Biochemist: The target is a YbaB/EbfC DNA-binding family protein from Pilimelia; the chain shown may be one domain of it. Its sequence is: MRSSGGRDADRALAARVDGTYARFQRIREGAEALRRELSSLRVSVSSPDACVRATVDARGRLVDLHLDGSRCVGIDPAILARLITATVGEAAAQATAQVRSHVAAQLPESPAAPDLLADGDASGLLGRYAPGGPHSAGGRP
The binder is a nanobody, numbered sequentially along its chain, and it starts as: QVQLQESGGGLVQAGGSLRLSCAASGSIGSIKRWTWYRQAPGKQREWVATMWSTGTTVYASSVEGRFTLSRDNAKNTVYLQMNSLKPEDTAVYYCNLETNRGDYWGQGTQVTVSS

Predicted structure:
């Protein structure tokens, strides 16, 4: 019942190839699931008094803005603009936090999976909307 | 349960300063924003200023340039520094805190500005 040394080496190589392929497939499937989760991510935030409600996607892009006409009456337009800007900024910050949480939960095995989001889902949010970045919301010049 | 304790109100002459504090205690959760409102006798409650979790602040036009929000996240406390006070600033000041667990109000602190 003994295999030749060549047959043992061939079986060991095949098992190693199968294991590498299976690991690659799990990483790819995790990255694809993460991309789908992030594609559908929406974060909504309201201002005080619910005058402004802003909704952003995983990149922090504004996808909906609602102004309640009755609640916004009498607000100076310059102040309303600052309320909108602040509300959008908060929504983007919460979206960034949720993206980080999803990435951490989905990728316990490989640090390379964040790079699979290079089309801007996670990297764009971290680079564009991080505090101090050129596109962060709020009172920056 | 979350409880808010306002403090720092009192009587001050016009041109003076006061610093209000609002400390949150209990099962606070994630703070989303702090808001100050005020209500003068016979008037509707007026929004004064808000600080979001990002640290961004917005002020009503009546107080912009004179009032400043700050916070101490370790103490779950927000502060309203009120400078160049006017008799028109006389009101009961209310702290409002929104969290992931709910929306909470303090009982108010009186500010009286005499001239």
């Amino acid at each position: 019942m003994r295999s030749s040394g060549g047959r043992d080496a061939d079986r060991a190589l095949a098992a190693r190839v199968d294991g590498t392929y299976a690991r690659f497939q799990r990483i790819r499937e995790g990255a694809e699931a993460l991309r789908r989760e992030l594609s559908s991510l929406r974060v909504s935030v309201s201002s005080p008094d619910a005058c402004v409600r802003a909704t952003v996607d995983a990149r922090g892009r504004l996808v909906d803005l609602h102004l309640d006409g009755s609640r916004c009456v009498g607000i100076d337009p310059a102040i309303l603009a600052r309320l909108i800007t602040a509300t959008v900024g908060e929504a983007a910050a919460q979206a960034t936090a949720q993206v980080r949480s999803h990435v951490a939960a989905q990728l316990p095995e490989s640090p390379a999976a964040p790079d699979l989001l290079a089309d801007g889902d996670a990297s764009g949010l971290l680079g564009r909307y991080a505090p101090g970045g050129p596109h962060s919301a709020g009172g920056r010049p | 349960q979350v409880q808010l304790q306002e403090s720092g109100g009192g009587l001050v002459q016009a041109g003076g300063s006061l610093r209000l504090s609002c400390a949150a205690s209990g099962s606070i959760g994630s703070i989303k924003r702090w808001t100050w409102y005020r209500q003068a006798p016979g008037k509707q409650r007026e929004w004064v200023a808000t600080m979001w979790s990002t640290g961004t602040t917005v002020y009503a036009s009546s107080v912009e340039g004179r009032f400043t929000l700050s916070r101490d996240n370790a103490k779950n406390t927000v502060y309203l520094q009120m400078n160049s006070l006017k008799p028109e600033d006389t009101a009961v000041y209310y702290c409002n805190l929104e969290t992931n667990r709910g929306d909470y109000w303090g009982q108010g602190t009186q500010v009286t500005v005499s001239s």
Every structure and every outcome we discuss is computed, and nothing here has been measured. I'll call the best design so far the template. The first design is T56P+Y59L, both in CDR2. Thr56 packs against the target's Ala86, and Tyr59 only grazes Ile79. Can this design out-bind the template?

Structural biologist: No, it is predicted to fall short, so the template stays. The model gives no trustworthy pose, so any new contacts are unknown. Proline's rigidity at 56 may disturb the loop, but the two substitutions can't be separated.

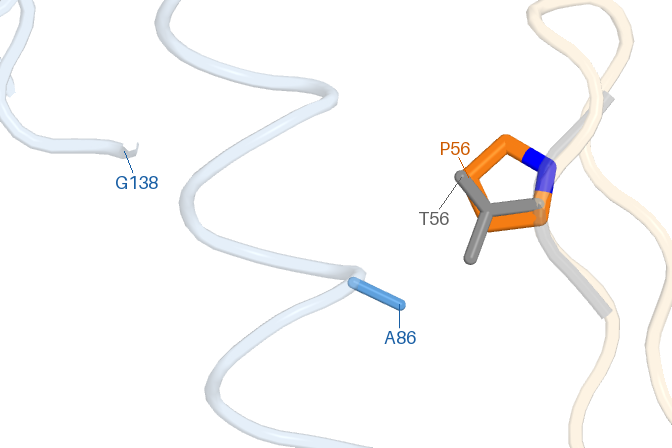
T56P, with the old side chain in gray, the new one in orange, and target residues Ala86 and Gly138 in blue. Throughout, dashed lines are the polar contacts of just the one model drawn; the text counts only contacts that most of the models share.

Biochemist: Next is R33T+Y59W. Arg33, in CDR1, hydrogen-bonds through its side chain to the backbone of the target's Ser46 and Ser47 and packs on Ser47 and Pro48. Tyr59 is as before. Does this pair strengthen the binding?

Structural biologist: No, the predicted binding gets weaker, and the template is kept. Thr33 just grazes Pro48, and Trp59 grazes Arg82. The binder's Thr54 and Thr56 gain hydrogen bonds to Glu90, while Ser53 loses its own and Trp52 leaves Leu83. Threonine is probably too short to replace arginine's contacts.

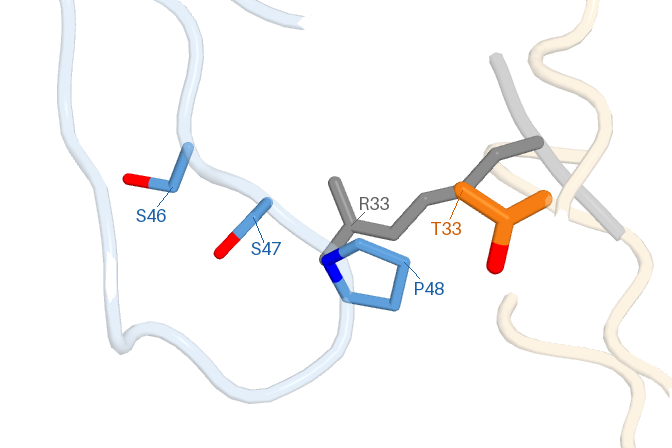
R33T beside target residues Ser46, Ser47 and Pro48.

Biochemist: Now Y59P+N100D. Tyr59 grazes Ile79, and Asn100, in CDR3, has no steady contact with the target. Had the designers chosen this pair, would the binder have held on more firmly?

Structural biologist: Yes, more firmly, by prediction, and both substitutions enter the template. Pro59 grazes Ile79 and Arg82; Asp100 still touches nothing steadily. Elsewhere, Tyr37 gains a hydrogen bond to the backbone of Pro48, Trp47 packs on Asp49, and the backbone of Thr57 hydrogen-bonds to Arg82. Trp52 loses Ser47, and Thr56 loses Ala86. Tyr59 was doing little, so there was perhaps little to lose; which change helps is unresolved.

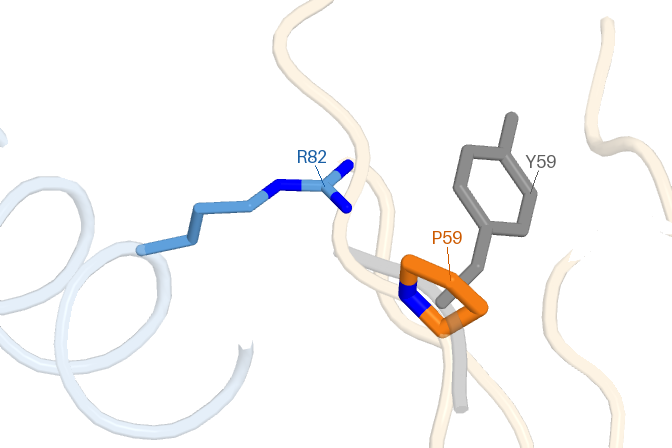
Y59P beside target residue Arg82.

Biochemist: On that new template comes T35R+T57P. Thr35, in CDR1, packs on Pro48, and Thr57, in CDR2, makes the backbone hydrogen bond to Arg82. Would this design outcompete the template for the target?

Structural biologist: No, it would plausibly lose, and by a wide predicted margin. The template is unchanged. No reliable pose emerges. Arginine brings bulk and charge to a place where a small side chain met a proline, which may be part of the trouble.

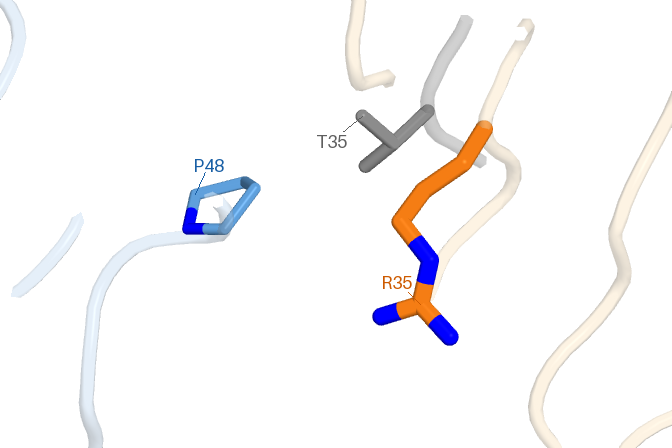
T35R beside target residue Pro48.

Biochemist: Then R33H+T50N. In the template Arg33 hydrogen-bonds to the backbone of Ser46 and packs on Ser47 and Pro48. Thr50, in CDR2, also packs on Pro48. How would this pair change the interaction?

Structural biologist: It likely wouldn't change it; the two designs are predicted to be about equal, and the template stays. His33 has no steady contact, while Asn50 still packs on Pro48. Thr56 regains Ala86, but Lys32 loses Gln94, Tyr37 its hydrogen bond to Pro48, and Trp47 its packing on Asp49. The contacts don't explain why these losses cost so little.

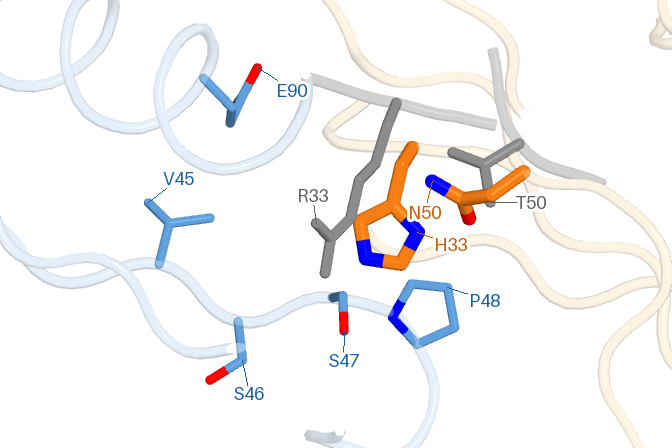
R33H+T50N beside target residues Val45, Ser46, Ser47, Pro48 and Glu90.

Biochemist: R33F+V58Y follows. Arg33 has the contacts I just gave, and Val58, in CDR2, packs on Arg82 and Leu83. What's the binding verdict?

Structural biologist: Unfavorable: much weaker binding is predicted, and the template holds. The pose can't be trusted, so the contacts offer no help. Tyrosine is far bulkier than valine and may not fit at 58, though the pairing leaves Phe33's share open.

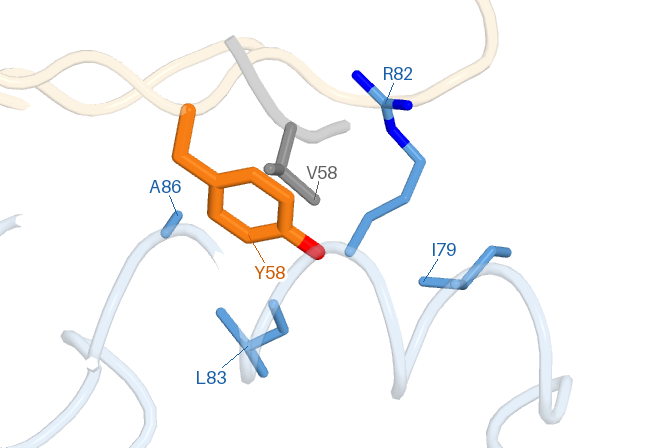
V58Y beside target residues Ile79, Arg82, Leu83 and Ala86.

Biochemist: Consider R33Y+T35I, both in CDR1. Arg33 touches Ser46, Ser47 and Pro48, and Thr35 packs on Pro48. Can this design out-bind the template?

Structural biologist: No, it is predicted to fall far short, and the template remains. Tyr33 keeps a hydrogen bond to the backbone of Ser46 and packs on Pro48, and Ile35 packs there too. But Lys32 loses Gln94, and Tyr37 and Trp47 both lose contact with Pro48. Isoleucine's extra bulk at 35 may crowd these neighbors.

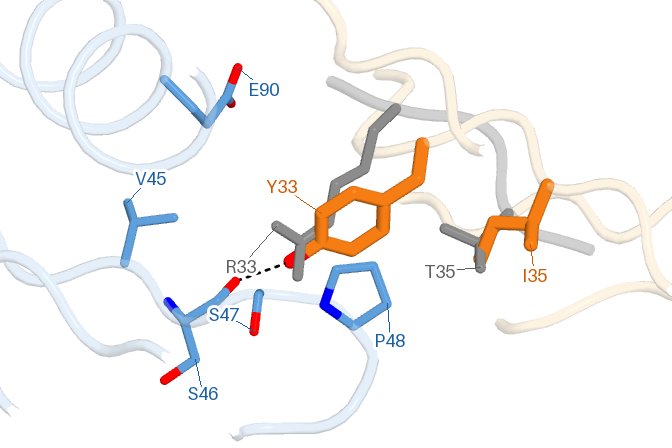
R33Y+T35I beside target residues Val45, Ser46, Ser47, Pro48 and Glu90.

Biochemist: K32L+V58Q is next. Lys32, in CDR1, packs on Gln94, and Val58 packs on Arg82 and Leu83. Does this strengthen the binding?

Structural biologist: No, binding is predicted to weaken, and the template is kept. Leu32 still packs on Gln94, but Gln58 keeps only Leu83. Trp52 gains Thr87 and the backbone of Ser53 a hydrogen bond to Glu90. Arg33 loses its packing on Pro48, and Tyr37 and Thr57 lose their hydrogen bonds. Polar glutamine probably suits Leu83 less well than valine does.

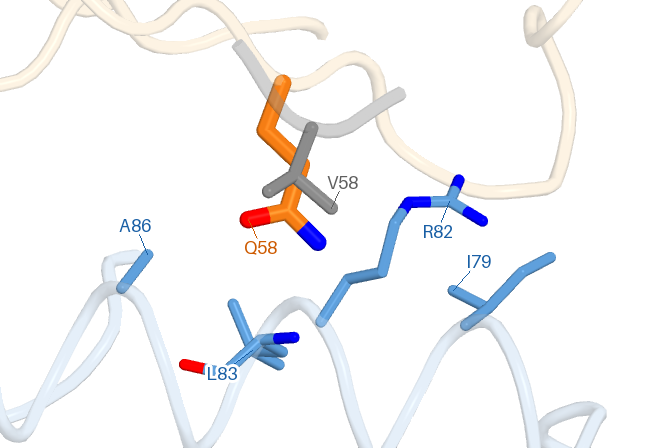
V58Q beside target residues Ile79, Arg82, Leu83 and Ala86.

Biochemist: Now T50I+P59V, both in CDR2. Thr50 packs on Pro48, and Pro59 grazes Ile79 and Arg82. With this pair, would the binder have held on more firmly?

Structural biologist: No, about as firmly as before, by prediction, so the template stands. Ile50 still packs on Pro48, and Val59 grazes Ile79. Trp47 gains a hydrogen bond to Asp49 but loses its packing on Pro48 and Leu83. The backbone of Ser53 gains a hydrogen bond to Glu90, while Tyr37 loses the one to Pro48. Gains and losses may roughly cancel.

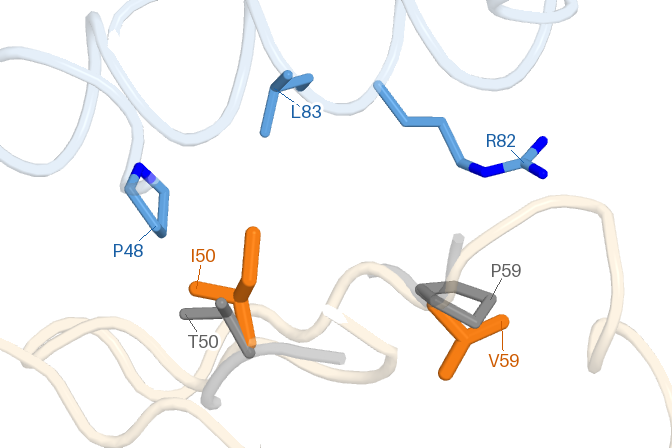
T50I+P59V beside target residues Pro48, Arg82 and Leu83.

Biochemist: T35I+P59R takes us back to Thr35, on Pro48, and Pro59, at the edge of Ile79 and Arg82. Would it outcompete the template?

Structural biologist: No, plausibly it would lose heavily; the template stays. Again there is no dependable pose. Arg59 would put a positive charge near the target's own Arg82, and like charges repel, which may contribute.

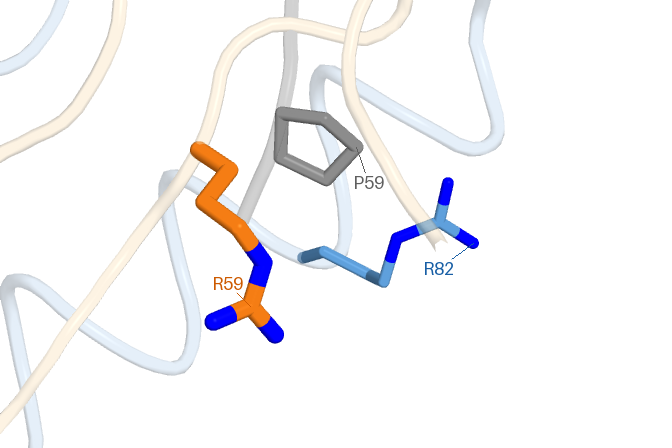
P59R beside target residue Arg82.

Biochemist: K32R+R33F changes two neighbors in CDR1. Lys32 packs on Gln94; Arg33 hydrogen-bonds to the backbone of Ser46 and packs on Ser47 and Pro48. How would this change the interaction?

Structural biologist: It is predicted to strengthen it, and both substitutions join the template. Arg32 keeps Gln94. Phe33 gives up the hydrogen bond but still packs on Ser47 and Pro48. Tyr37 now hydrogen-bonds to Asp49 and packs on it, in place of its bond to Pro48, and Arg45 forms a salt bridge with Asp49. Trp47 leaves Asp49, and Glu64 no longer sits near the like-charged Asp76. An aromatic ring suits a proline surface, which may favor Phe33.

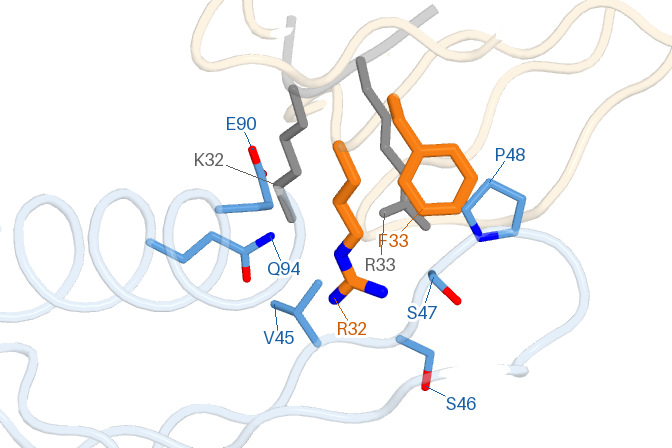
K32R+R33F beside target residues Val45, Ser46, Ser47, Pro48, Glu90 and Gln94.

Biochemist: On the updated template, I31Y+R32N. Ile31, in CDR1, grazes Glu90, and Arg32 packs on Gln94. What's the verdict?

Structural biologist: Unfavorable: weaker binding is predicted, and the template is unchanged. Tyr31 takes over the packing on Gln94, while Asn32, a shorter side chain, has no steady contact. Trp52 gains Thr87, but Tyr37 loses both its hydrogen bond to Asp49 and its packing there. That loss may matter most.

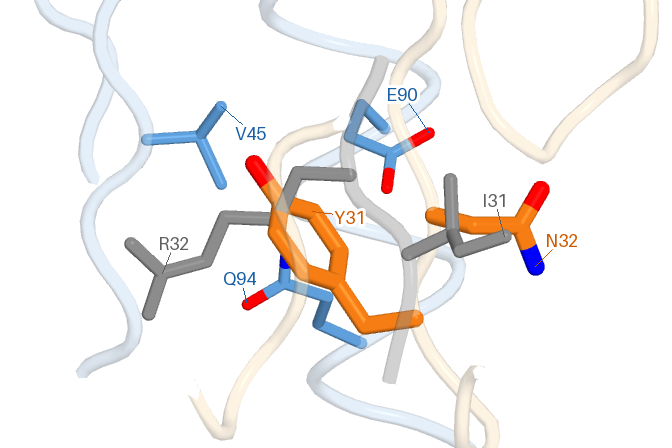
I31Y+R32N beside target residues Val45, Glu90 and Gln94.

Biochemist: R32P+F33N alters Arg32, on Gln94, and Phe33, on Ser47 and Pro48. Can it out-bind the template?

Structural biologist: No, it is predicted to fall far short, and the template stays. Pro32 has no steady contact, and Asn33 merely grazes Glu90. Trp52 gains Ser47, but Tyr37 loses Asp49 and Trp47 loses Ile79. Small, polar asparagine probably can't replace phenylalanine's packing.

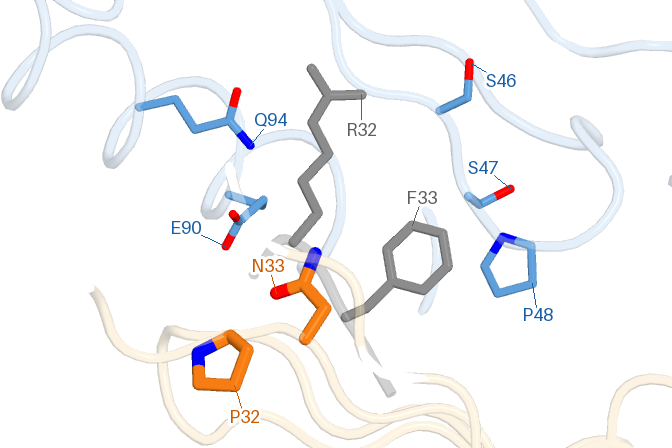
R32P+F33N beside target residues Ser46, Ser47, Pro48, Glu90 and Gln94.

Biochemist: R32W+V58W puts tryptophan at two places: Arg32, on Gln94, and Val58, on Arg82 and Leu83. Does it strengthen the binding?

Structural biologist: No, binding is predicted to get much weaker, and the template is kept. There is no credible pose to read. Tryptophan is much larger than valine, so crowding at 58 is a fair guess.

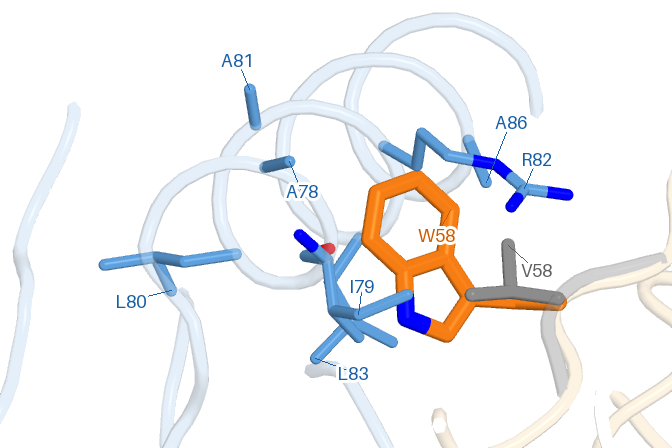
V58W, laid onto the earlier design's pose, beside target residues Ala78, Ile79, Leu80, Ala81, Arg82, Leu83 and Ala86.

Biochemist: T35S+D103S trims Thr35, which now just grazes Pro48, and replaces Asp103, a CDR3 residue with no steady contact. Would the binder have held on more firmly?

Structural biologist: Yes, more firmly, by prediction, and both substitutions are carried forward. Yet Ser35 grazes Pro48 just as threonine did, Ser103 touches nothing steadily, and no other contact shifts. The contacts don't explain the gain.

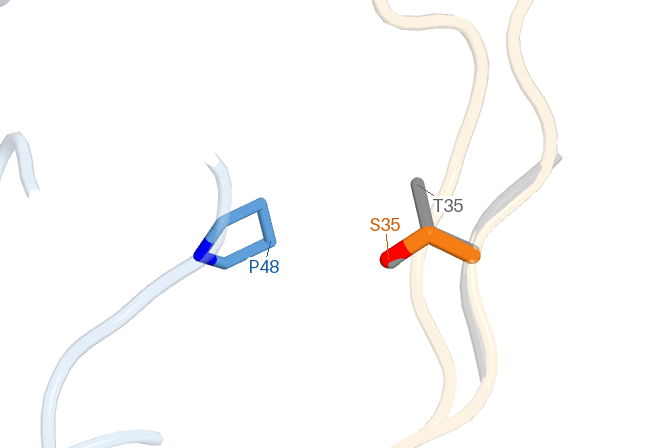
T35S beside target residue Pro48.

Biochemist: With those in the template, V58L+P59K. Val58 packs on Arg82 and Leu83, and Pro59 grazes Ile79 and Arg82. Would this design outcompete it?

Structural biologist: No, plausibly it would lose by a wide margin, so the template stays. Leu58 keeps both contacts and adds Ala86, the backbone of Lys59 hydrogen-bonds to Arg82, and Thr54 gains contacts with Glu90 and Ala93. But Phe33 loses Ser47, and Tyr37 loses Asp49. Lysine's positive charge near Arg82 may be unwelcome.

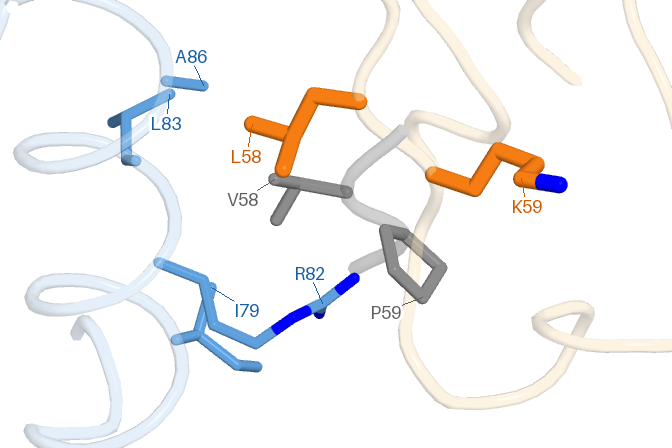
V58L+P59K beside target residues Ile79, Arg82, Leu83 and Ala86.

Biochemist: Last, W52F+V58N in CDR2. Trp52 packs on Pro48, Leu83, Ala86 and Glu90, and Val58 on Arg82 and Leu83. How would this change the interaction?

Structural biologist: It is predicted to weaken it greatly, and no firm pose results. Phenylalanine is smaller than tryptophan and may not cover the same surface, though V58N could be equally to blame.

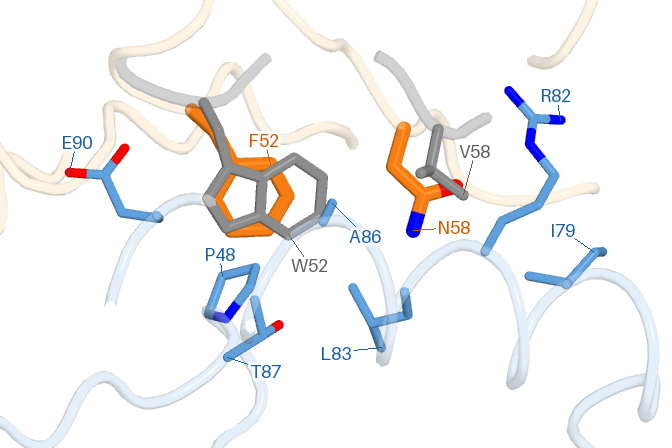
W52F+V58N beside target residues Pro48, Ile79, Arg82, Leu83, Ala86, Thr87 and Glu90.

Biochemist: So which design finishes as the best?

Structural biologist: The one carrying K32R, R33F, T35S, Y59P, N100D and D103S. It is predicted to bind far better than the start, with moderate confidence in its interface. Its sequence is: QVQLQESGGGLVQAGGSLRLSCAASGSIGSIRFWSWYRQAPGKQREWVATMWSTGTTVPASSVEGRFTLSRDNAKNTVYLQMNSLKPEDTAVYYCNLETDRGSYWGQGTQVTVSS

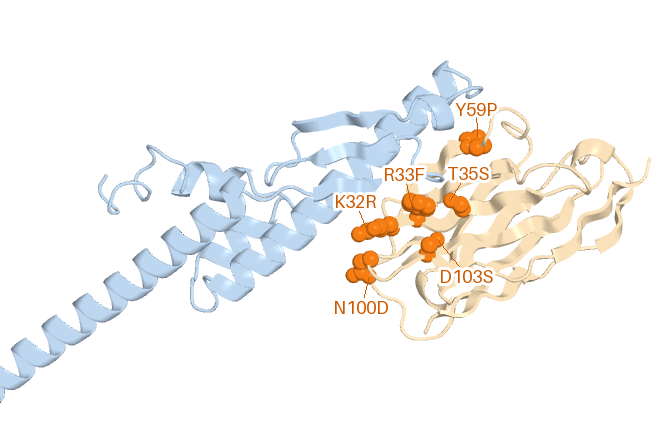
The whole final complex, target in pale blue and binder in pale orange, with side chains that differ from the start as orange spheres.

Biochemist: What, then, does this target want from a binder?

Structural biologist: The predictions favor a snug, largely nonpolar CDR2 face against Ile79, Leu83 and Ala86, edged by polar and charged contacts. Position 58 gives the steadiest lesson: keep valine. Tyrosine, glutamine, tryptophan, leucine and asparagine all came with predicted losses, though always beside another change. Keep Trp52 for its broad packing; its one replacement was also paired.

At 59, proline looks good and valine tolerable, while arginine and lysine, near Arg82, are best avoided. Position 50 seems forgiving, since asparagine and isoleucine both kept Pro48 and the predicted strength. Proline at 56 or 57 appeared only in losing pairs.

In CDR1, an aromatic phenylalanine at 33 suits Ser47 and Pro48, though it won beside K32R and lost beside V58Y. At 32, a long basic side chain on Gln94 is favored, and at 35 a small one; isoleucine and arginine there went with large predicted losses.

Around these, keep Tyr37 on Asp49, Trp47 on Pro48, Ile79 and Leu83, Ser53 hydrogen-bonded to Glu90, and Glu64 paired with Arg82. None of those four was varied, so their value is inferred from contacts alone. The CDR3 changes, N100D and D103S, came with gains but touch nothing steadily, so they teach no contact rule.